Client: The target is the beta subunit of a bacterial aromatic-ring-hydroxylating dioxygenase: MIKREIAEDFLYMEARLIDQRKFCDWLELFTKDGIYWLPINENSKPKDHLSLIYDDDLRRRERIRRLELSPPSQAPFSSTLHVVSNVEVEAGDDDHDVVLHSVQMVYEIRGGDDRQFELGDARIFAARAEHRLRLHDTNWKIVLKRMVLLNRHIPIPNLTFII

The starting nanobody is: QVQLQESGGGLVQAGGSLKLSCTASGLEIIRYTMGWFRQIARKKREFVASIMSIVGSTNYLDSVKGRFIISRDDAKNTLYLQMNSLKPEDTAVYYCAAKRLGYPEIKEEEVDYWGQGTQVTVSS

The two are predicted to dock like this:
Amino acid sequence: MIKREIAEDFLYMEARLIDQRKFCDWLELFTKDGIYWLPINENSKPKDHLSLIYDDDLRRRERIRRLELSPPSQAPFSSTLHVVSNVEVEAGDDDHDVVLHSVQMVYEIRGGDDRQFELGDARIFAARAEHRLRLHDTNWKIVLKRMVLLNRHIPIPNLTFII
Amino acid sequence: QVQLQESGGGLVQAGGSLKLSCTASGLEIIRYTMGWFRQIARKKREFVASIMSIVGSTNYLDSVKGRFIISRDDAKNTLYLQMNSLKPEDTAVYYCAAKRLGYPEIKEEEVDYWGQGTQVTVSS
Repeated sequence: MIKREIAEDFLYMEARLIDQRKFCDWLELFTKDGIYWLPINENSKPKDHLSLIYDDDLRRRERIRRLELSPPSQAPFSSTLHVVSNVEVEAGDDDHDVVLHSVQMVYEIRGGDDRQFELGDARIFAARAEHRLRLHDTNWKIVLKRMVLLNRHIPIPNLTFII
Repeated sequence: QVQLQESGGGLVQAGGSLKLSCTASGLEIIRYTMGWFRQIARKKREFVASIMSIVGSTNYLDSVKGRFIISRDDAKNTLYLQMNSLKPEDTAVYYCAAKRLGYPEIKEEEVDYWGQGTQVTVSS
């Protein structure tokens, strides 16, 4: 069982890694069998094909590779700012599992270059977040990052950043 | 008050092993990225190894990879450095370091708390 303070430290660290585009470090937060999942429906099961994102290790690494390459067809790239709140910690299935709940607001601006003032408006994504962590030895890593977007039923173009 | 107290240094023959310890008080090491730096005579301290807060991801100086193993015991609030296959060039004062906020790497200028250092001498 993790204290709420440590859960907050973890979630804030994850947010910093993403927002600073330290994506290789973000990948290291996951177990090899970890899943990054944005379901369409709050009640969706992992094998449903109605997910915005359902990444195993291979797909997560490929997604990051695309984000780190030279600005391609999605230029300019996105800048994000994650706000993490309402952190709650619940016991998982056993002593080696814990579930972190949070509410996250993600501000996203395409462009990423502060020298260009007339870029498009910020997009705001609100989500309920679930991070299931597994303890291996003394280290906690993500087995599941599940983000349920408030606006998940509306077509969301260009999810080419990490939530 | 935060204190980092190293122990386990000493004299060892080349090819030998030592295990350094760093016991912390006034902070919980799981909440910090913990690391080891070393200072070879009259040089700046150089990074040796780090272990990331909570997640436990490790980073190593290239010249010590495969020989040194960083670890921590959260219950004892103690950081370790197992040093194997020691070489004379590993002779240095080794410092325990703690950095607030869970970043994967530690730069010397970013360290919030330092230990007093422990001498490791590797004879040829």

Consultant: All the structures and binding effects here come from computation rather than measurement.

Client: What does G102->K do in the binder's CDR3, numbering sequentially along the chain?

Consultant: The predicted effect is neutral. Glycine only grazes the target's helical residues M13 and R16, whereas lysine lies against R16 and makes a backbone hydrogen bond to it. Nearby binder contacts reshuffle, with L101 gaining the target's D9 and I54 losing it. The starting design remains the incumbent.

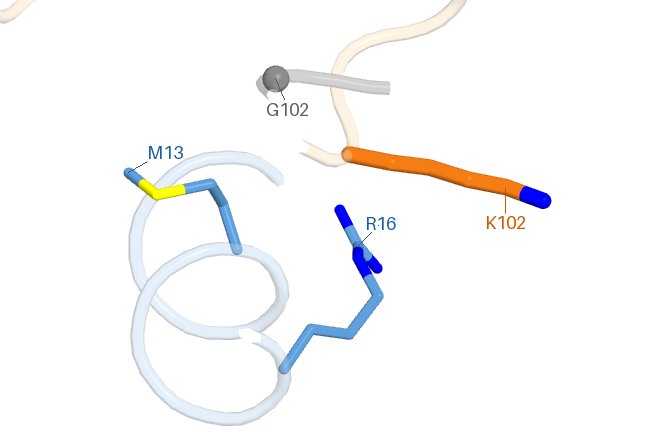
G102->K beside target M13 and R16, with the old side chain gray, the new one orange and target residues blue. These views use one predicted model apiece and draw its polar contacts as dashes; some don't hold up in repeat predictions, and the text doesn't count them.

Client: How about S53->P in CDR2?

Consultant: The modelled interface improves. Serine hardly reaches the target's M13, while proline rests against it. A nonpolar ring suits methionine and may also steady the loop. The binder's E28 loses its salt bridge to target K3, apparently an affordable cost. This mutant becomes the incumbent.

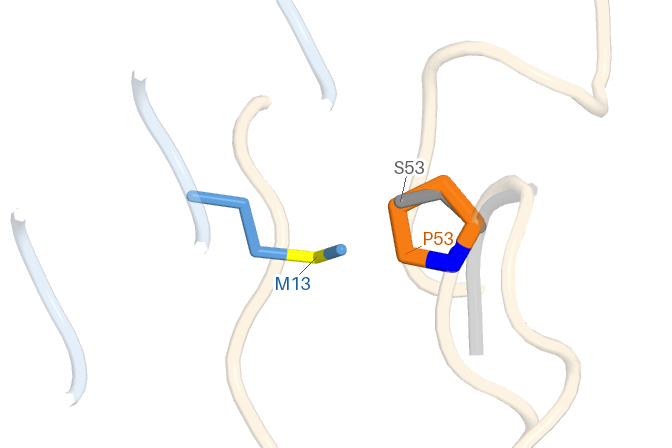
S53->P next to the target's M13.

Client: What happens with G102->P?

Consultant: It ranks lower. In the incumbent, G102 makes a backbone hydrogen bond to target R16. Proline replaces that with packing against M13 and R16, while the binder's P53 loses M13 and L101 loses R16. The ring seems to gain its contacts at its neighbors' expense, so glycine stays.

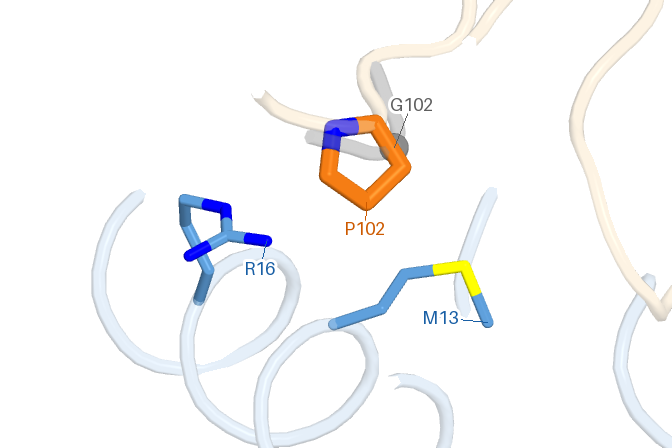
G102->P with target residues M13 and R16.

Client: And M52->F in CDR2?

Consultant: That is a poorer predicted binder, and we keep methionine. Both side chains sit against the target's M13 and L17. The binder's V55 loses M13, while its E28 regains the salt bridge to K3. These shifts do not clearly explain the result, though a rigid ring may fit less comfortably than a flexible chain.

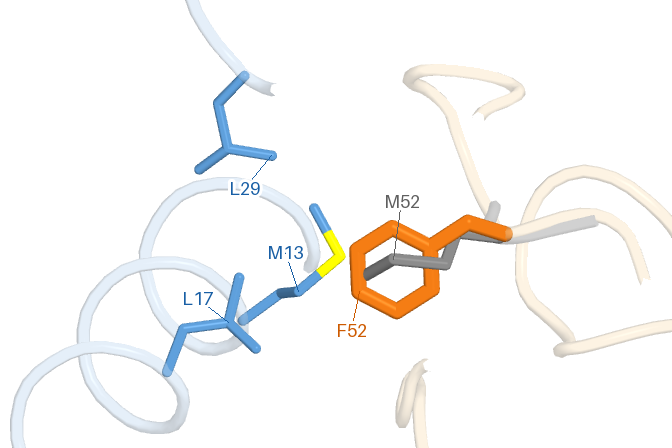
M52->F among the target's M13, L17 and L29.

Client: What about I54->R/G102->D/Y103->V?

Consultant: The predicted loss is large, and the mutant has no reliable placement on the target. In the incumbent, CDR2's I54 nestles among target I6, D9, F10 and W140, with a backbone-to-backbone hydrogen bond to W140. In CDR3, G102 and Y103 engage target R16. Arginine would put a charge into a mostly hydrophobic patch, but with both loops altered, no single mutation can be blamed.

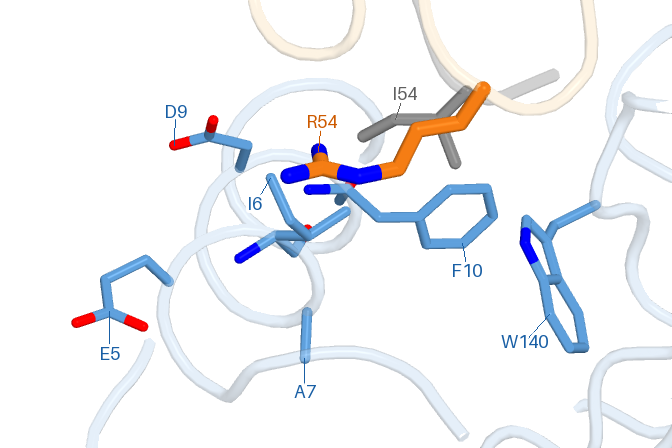
I54->R laid onto the earlier design's pose, with target E5, I6, A7, D9, F10 and W140.

Client: How does M52->V/I54->A/S57->A fare?

Consultant: It ranks far lower, and how it would dock is uncertain. All three CDR2 side chains shrink. M52 covers the target's M13 and L17 in the incumbent, I54 fills the patch around F10 and W140, and S57 just brushes target E28. Lost hydrophobic bulk is a plausible cause, although the individual effects cannot be separated.

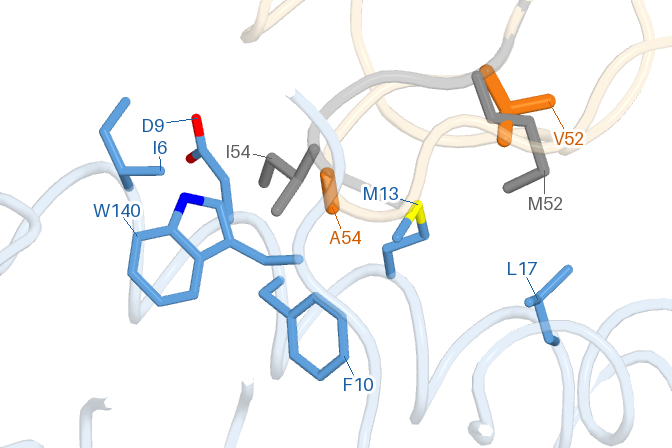
I54->A and M52->V laid onto the earlier design's pose, with target I6, D9, F10, M13, L17 and W140.

Client: Target R16 is positively charged. What does L101->D do beside it in CDR3?

Consultant: The modelled interface deteriorates. Leucine leans on R16, whereas the shorter aspartate scarcely reaches it and forms no salt bridge. Arginine has a long hydrocarbon stretch as well as a charged tip, and this position probably benefits from covering it. Leucine is retained.

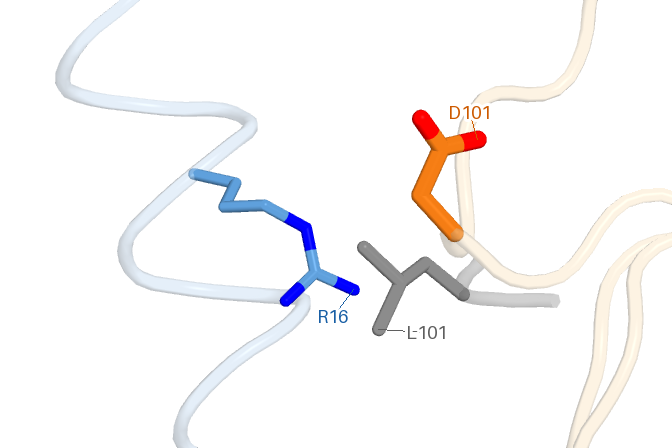
L101->D beside the target's R16.

Client: What is the effect of P104->Y, further along CDR3?

Consultant: The predicted effect is strongly negative. Proline fits against target L17, K22 and D25. Tyrosine keeps only D25, though the binder's Y103 picks up L17. A bulky aromatic ring may be awkward here, but the contacts alone do not account for so large a drop. The incumbent stands.

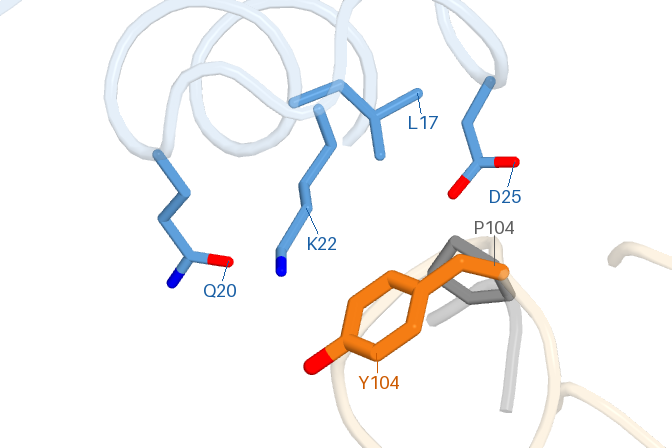
P104->Y with target L17, Q20, K22 and D25.

Client: And I30->S/P104->L/E105->K?

Consultant: This mutant is a poorer predicted binder and is set aside. In CDR1, serine gives up I30's faint touch on target I6, and the binder's R31 loses I6 too. In CDR3, leucine exchanges proline's packing for a backbone hydrogen bond to target D25, while Y103 takes over L17 and K22. K105 skims D25, where glutamate had no lasting contact. Either loop could be responsible.

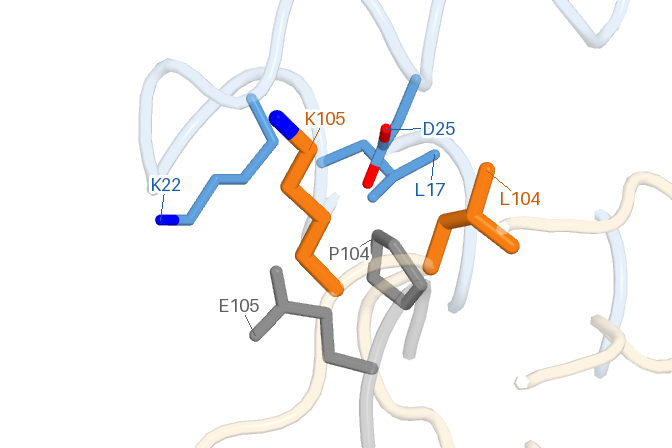
P104->L and E105->K near target L17, K22 and D25.

Client: How does G102->F compare with the incumbent?

Consultant: It is a predicted loss. Phenylalanine settles on the target's M13, but the backbone hydrogen bond to R16 disappears, and the binder's P53 and V55 both lose M13. As with proline at this position, the new ring appears to displace existing contacts. We keep G102.

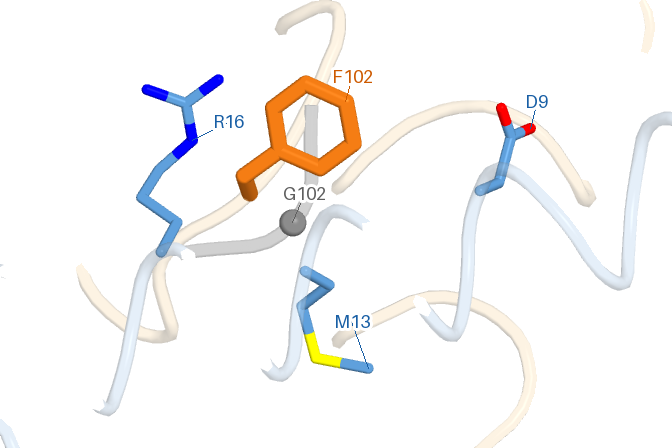
G102->F with the target's D9, M13 and R16.

Client: What about G56->L/Y103->A/P104->N?

Consultant: The modelled interface deteriorates sharply, leaving no trustworthy binding arrangement. The mutant removes the tyrosine ring that lies on target R16 and the proline that meets L17, K22 and D25. It also adds bulk in CDR2, where G56 sits at the edge of target N139. Stripping CDR3's packing could be enough, but the glycine may matter too.

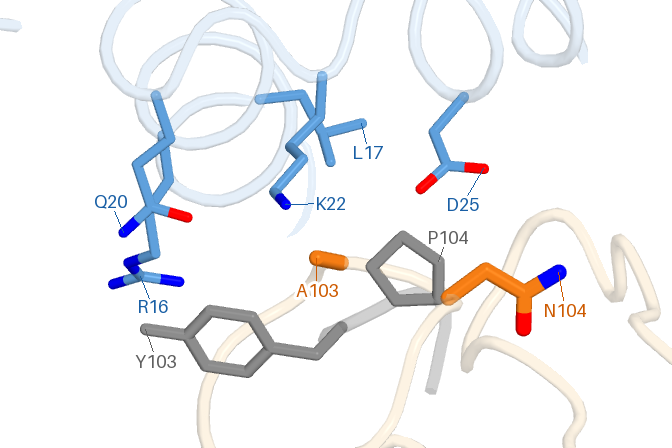
Y103->A and P104->N with target R16, L17, Q20, K22 and D25.

Client: What comes of E28->Y/V55->K/S57->Y in the binder?

Consultant: It ranks much lower, with no dependable docked structure. In the incumbent, the binder's E28 has no persistent partner, and S57 only grazes the target's own E28. V55, however, lies against target F10, M13 and L29. Lysine in that greasy setting is a reasonable suspect, though the two tyrosines cannot be cleared.

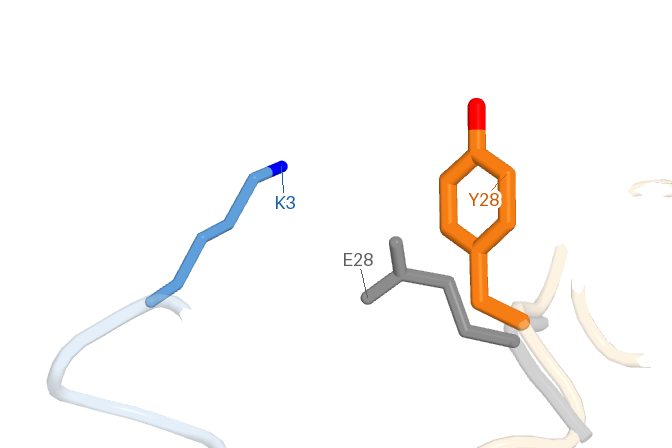
The binder's E28->Y laid onto the earlier design's pose, with target K3.

Client: And P104->L/E105->K/V111->A, all in CDR3?

Consultant: This is a predicted gain, and it becomes the incumbent with S53->P retained. L104 again trades proline's packing for a backbone hydrogen bond to target D25. Positions 105 and 111 have no stable target contact before or after. Elsewhere, the binder's M52 and V55 leave M13, M52 meets D25, and S57 settles against target E28. The binder's E28 recovers its salt bridge to K3.

Client: Why does it differ from I30->S/P104->L/E105->K?

Consultant: It keeps I30 and adds V111->A. Serine at 30 may be harmful, alanine at 111 may help indirectly, or both. None of the three mutations earns the credit alone.

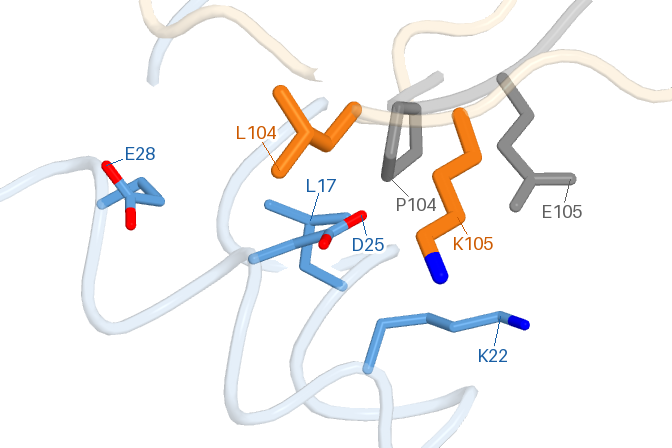
P104->L and E105->K with the target's L17, K22, D25 and E28.

Client: What does R100->M/G102->A/Y103->N do to CDR3?

Consultant: It gives a far poorer predicted binder. Y103 now spans target R16, L17, Q20 and K22 and hydrogen-bonds to Q20, whereas asparagine only brushes R16 and Q20. Methionine loses R100's slight contact with target D9, alanine packs against M13, and the binder's S57 lets go of target E28. Losing the broad tyrosine ring is the likeliest cause, though it is not isolated. The incumbent is unchanged.

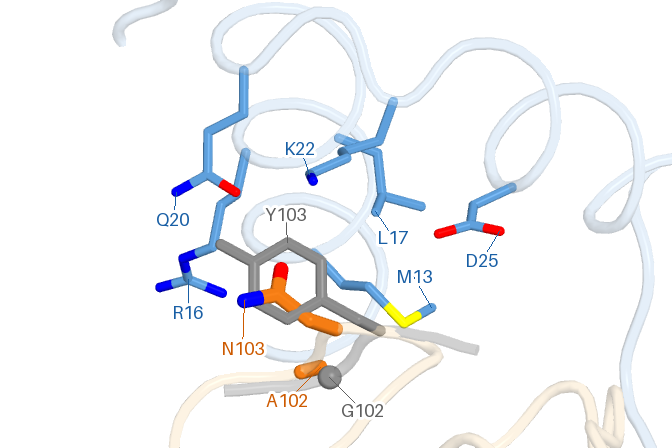
Y103->N and G102->A with target M13, R16, L17, Q20, K22 and D25.

Client: How about I54->T/Y103->L/L104->H?

Consultant: The predicted effect is heavily negative. Threonine preserves the backbone bond to target W140 and the contact with I6, but loses packing on D9, F10 and W140. L103 holds R16 and L17 while giving up Q20 and K22. H104 both touches and hydrogen-bonds to D25, and the binder's R100 gains a salt bridge to D9, although its E28 loses the one to K3. The new polar contacts apparently cannot repay the thinner packing in both loops.

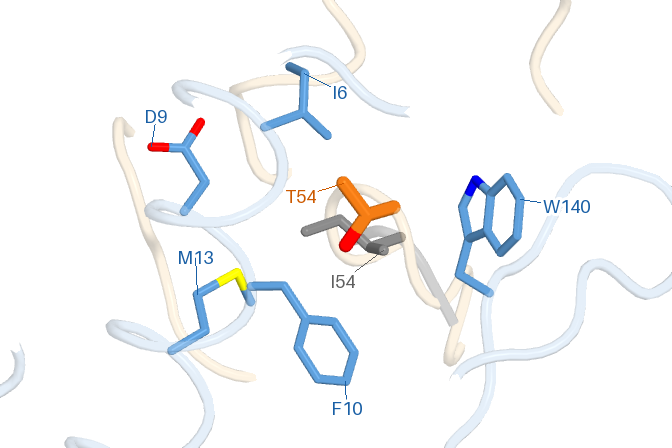
I54->T with target I6, D9, F10, M13 and W140.

Client: What does G102->P do in the present incumbent?

Consultant: This time it ranks about level, so glycine stays. Here G102 only lightly touches target M13, R16 and L17, with no hydrogen bond to lose, which may explain the different result. Proline adds packing on M13 and R16, and the binder's I54 gains M13, but Y103 loses its hold on target Q20. The changes seem to cancel.

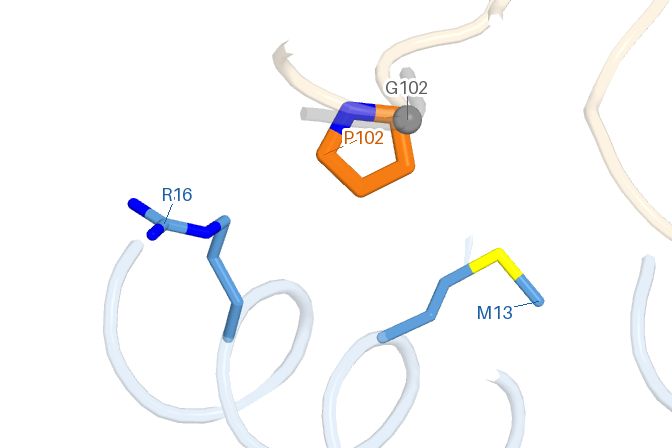
G102->P beside target M13 and R16.

Client: Which design is best overall?

Consultant: The one carrying S53->P/P104->L/E105->K/V111->A, which ranks far above the start and has a confidently predicted interface. Its sequence is: QVQLQESGGGLVQAGGSLKLSCTASGLEIIRYTMGWFRQIARKKREFVASIMPIVGSTNYLDSVKGRFIISRDDAKNTLYLQMNSLKPEDTAVYYCAAKRLGYLKIKEEEADYWGQGTQVTVSS

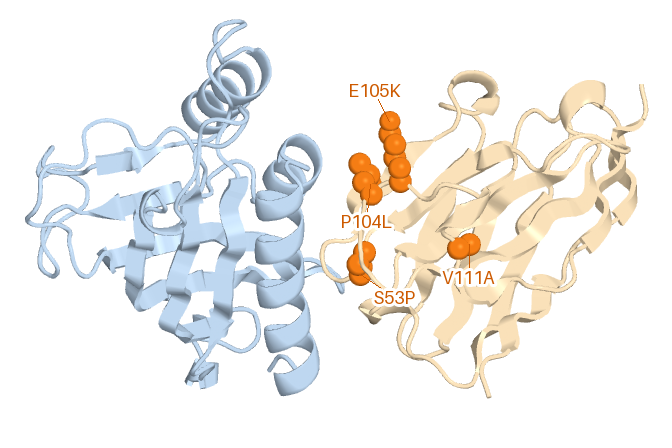
The whole final complex, with the target pale blue, the binder pale orange and side chains that differ from the start as orange spheres.

Client: What does this target want from a binder?

Consultant: The predictions favor hydrophobic CDR2 side chains against its helical face and the adjoining strand. The binder's I54 fills the patch at target I6, F10 and W140 and pairs with W140's backbone. V55 covers F10, L29 and K141, and P53 rests on M13. Flexible methionine is preferred to phenylalanine at 52.

In CDR3, they favor leucine at 101 against target R16 and tyrosine at 103, whose ring spreads over R16, L17 and K22 and which hydrogen-bonds to Q20. L104 offers its backbone to D25, though its benefit appears only alongside E105->K/V111->A. Polar contacts line the rim: the binder's R31 pairs with target D9, its E28 with K3, S57 with target E28 and K141, and framework R72 and D74 with N139 and T138.

The predictions argue against aspartate at 101 and tyrosine at 104, and nothing tried at 102 beats glycine. They also discourage charged or smaller side chains at 54, lysine at 55 and replacing Y103, although those warnings all come from mutants with several changes.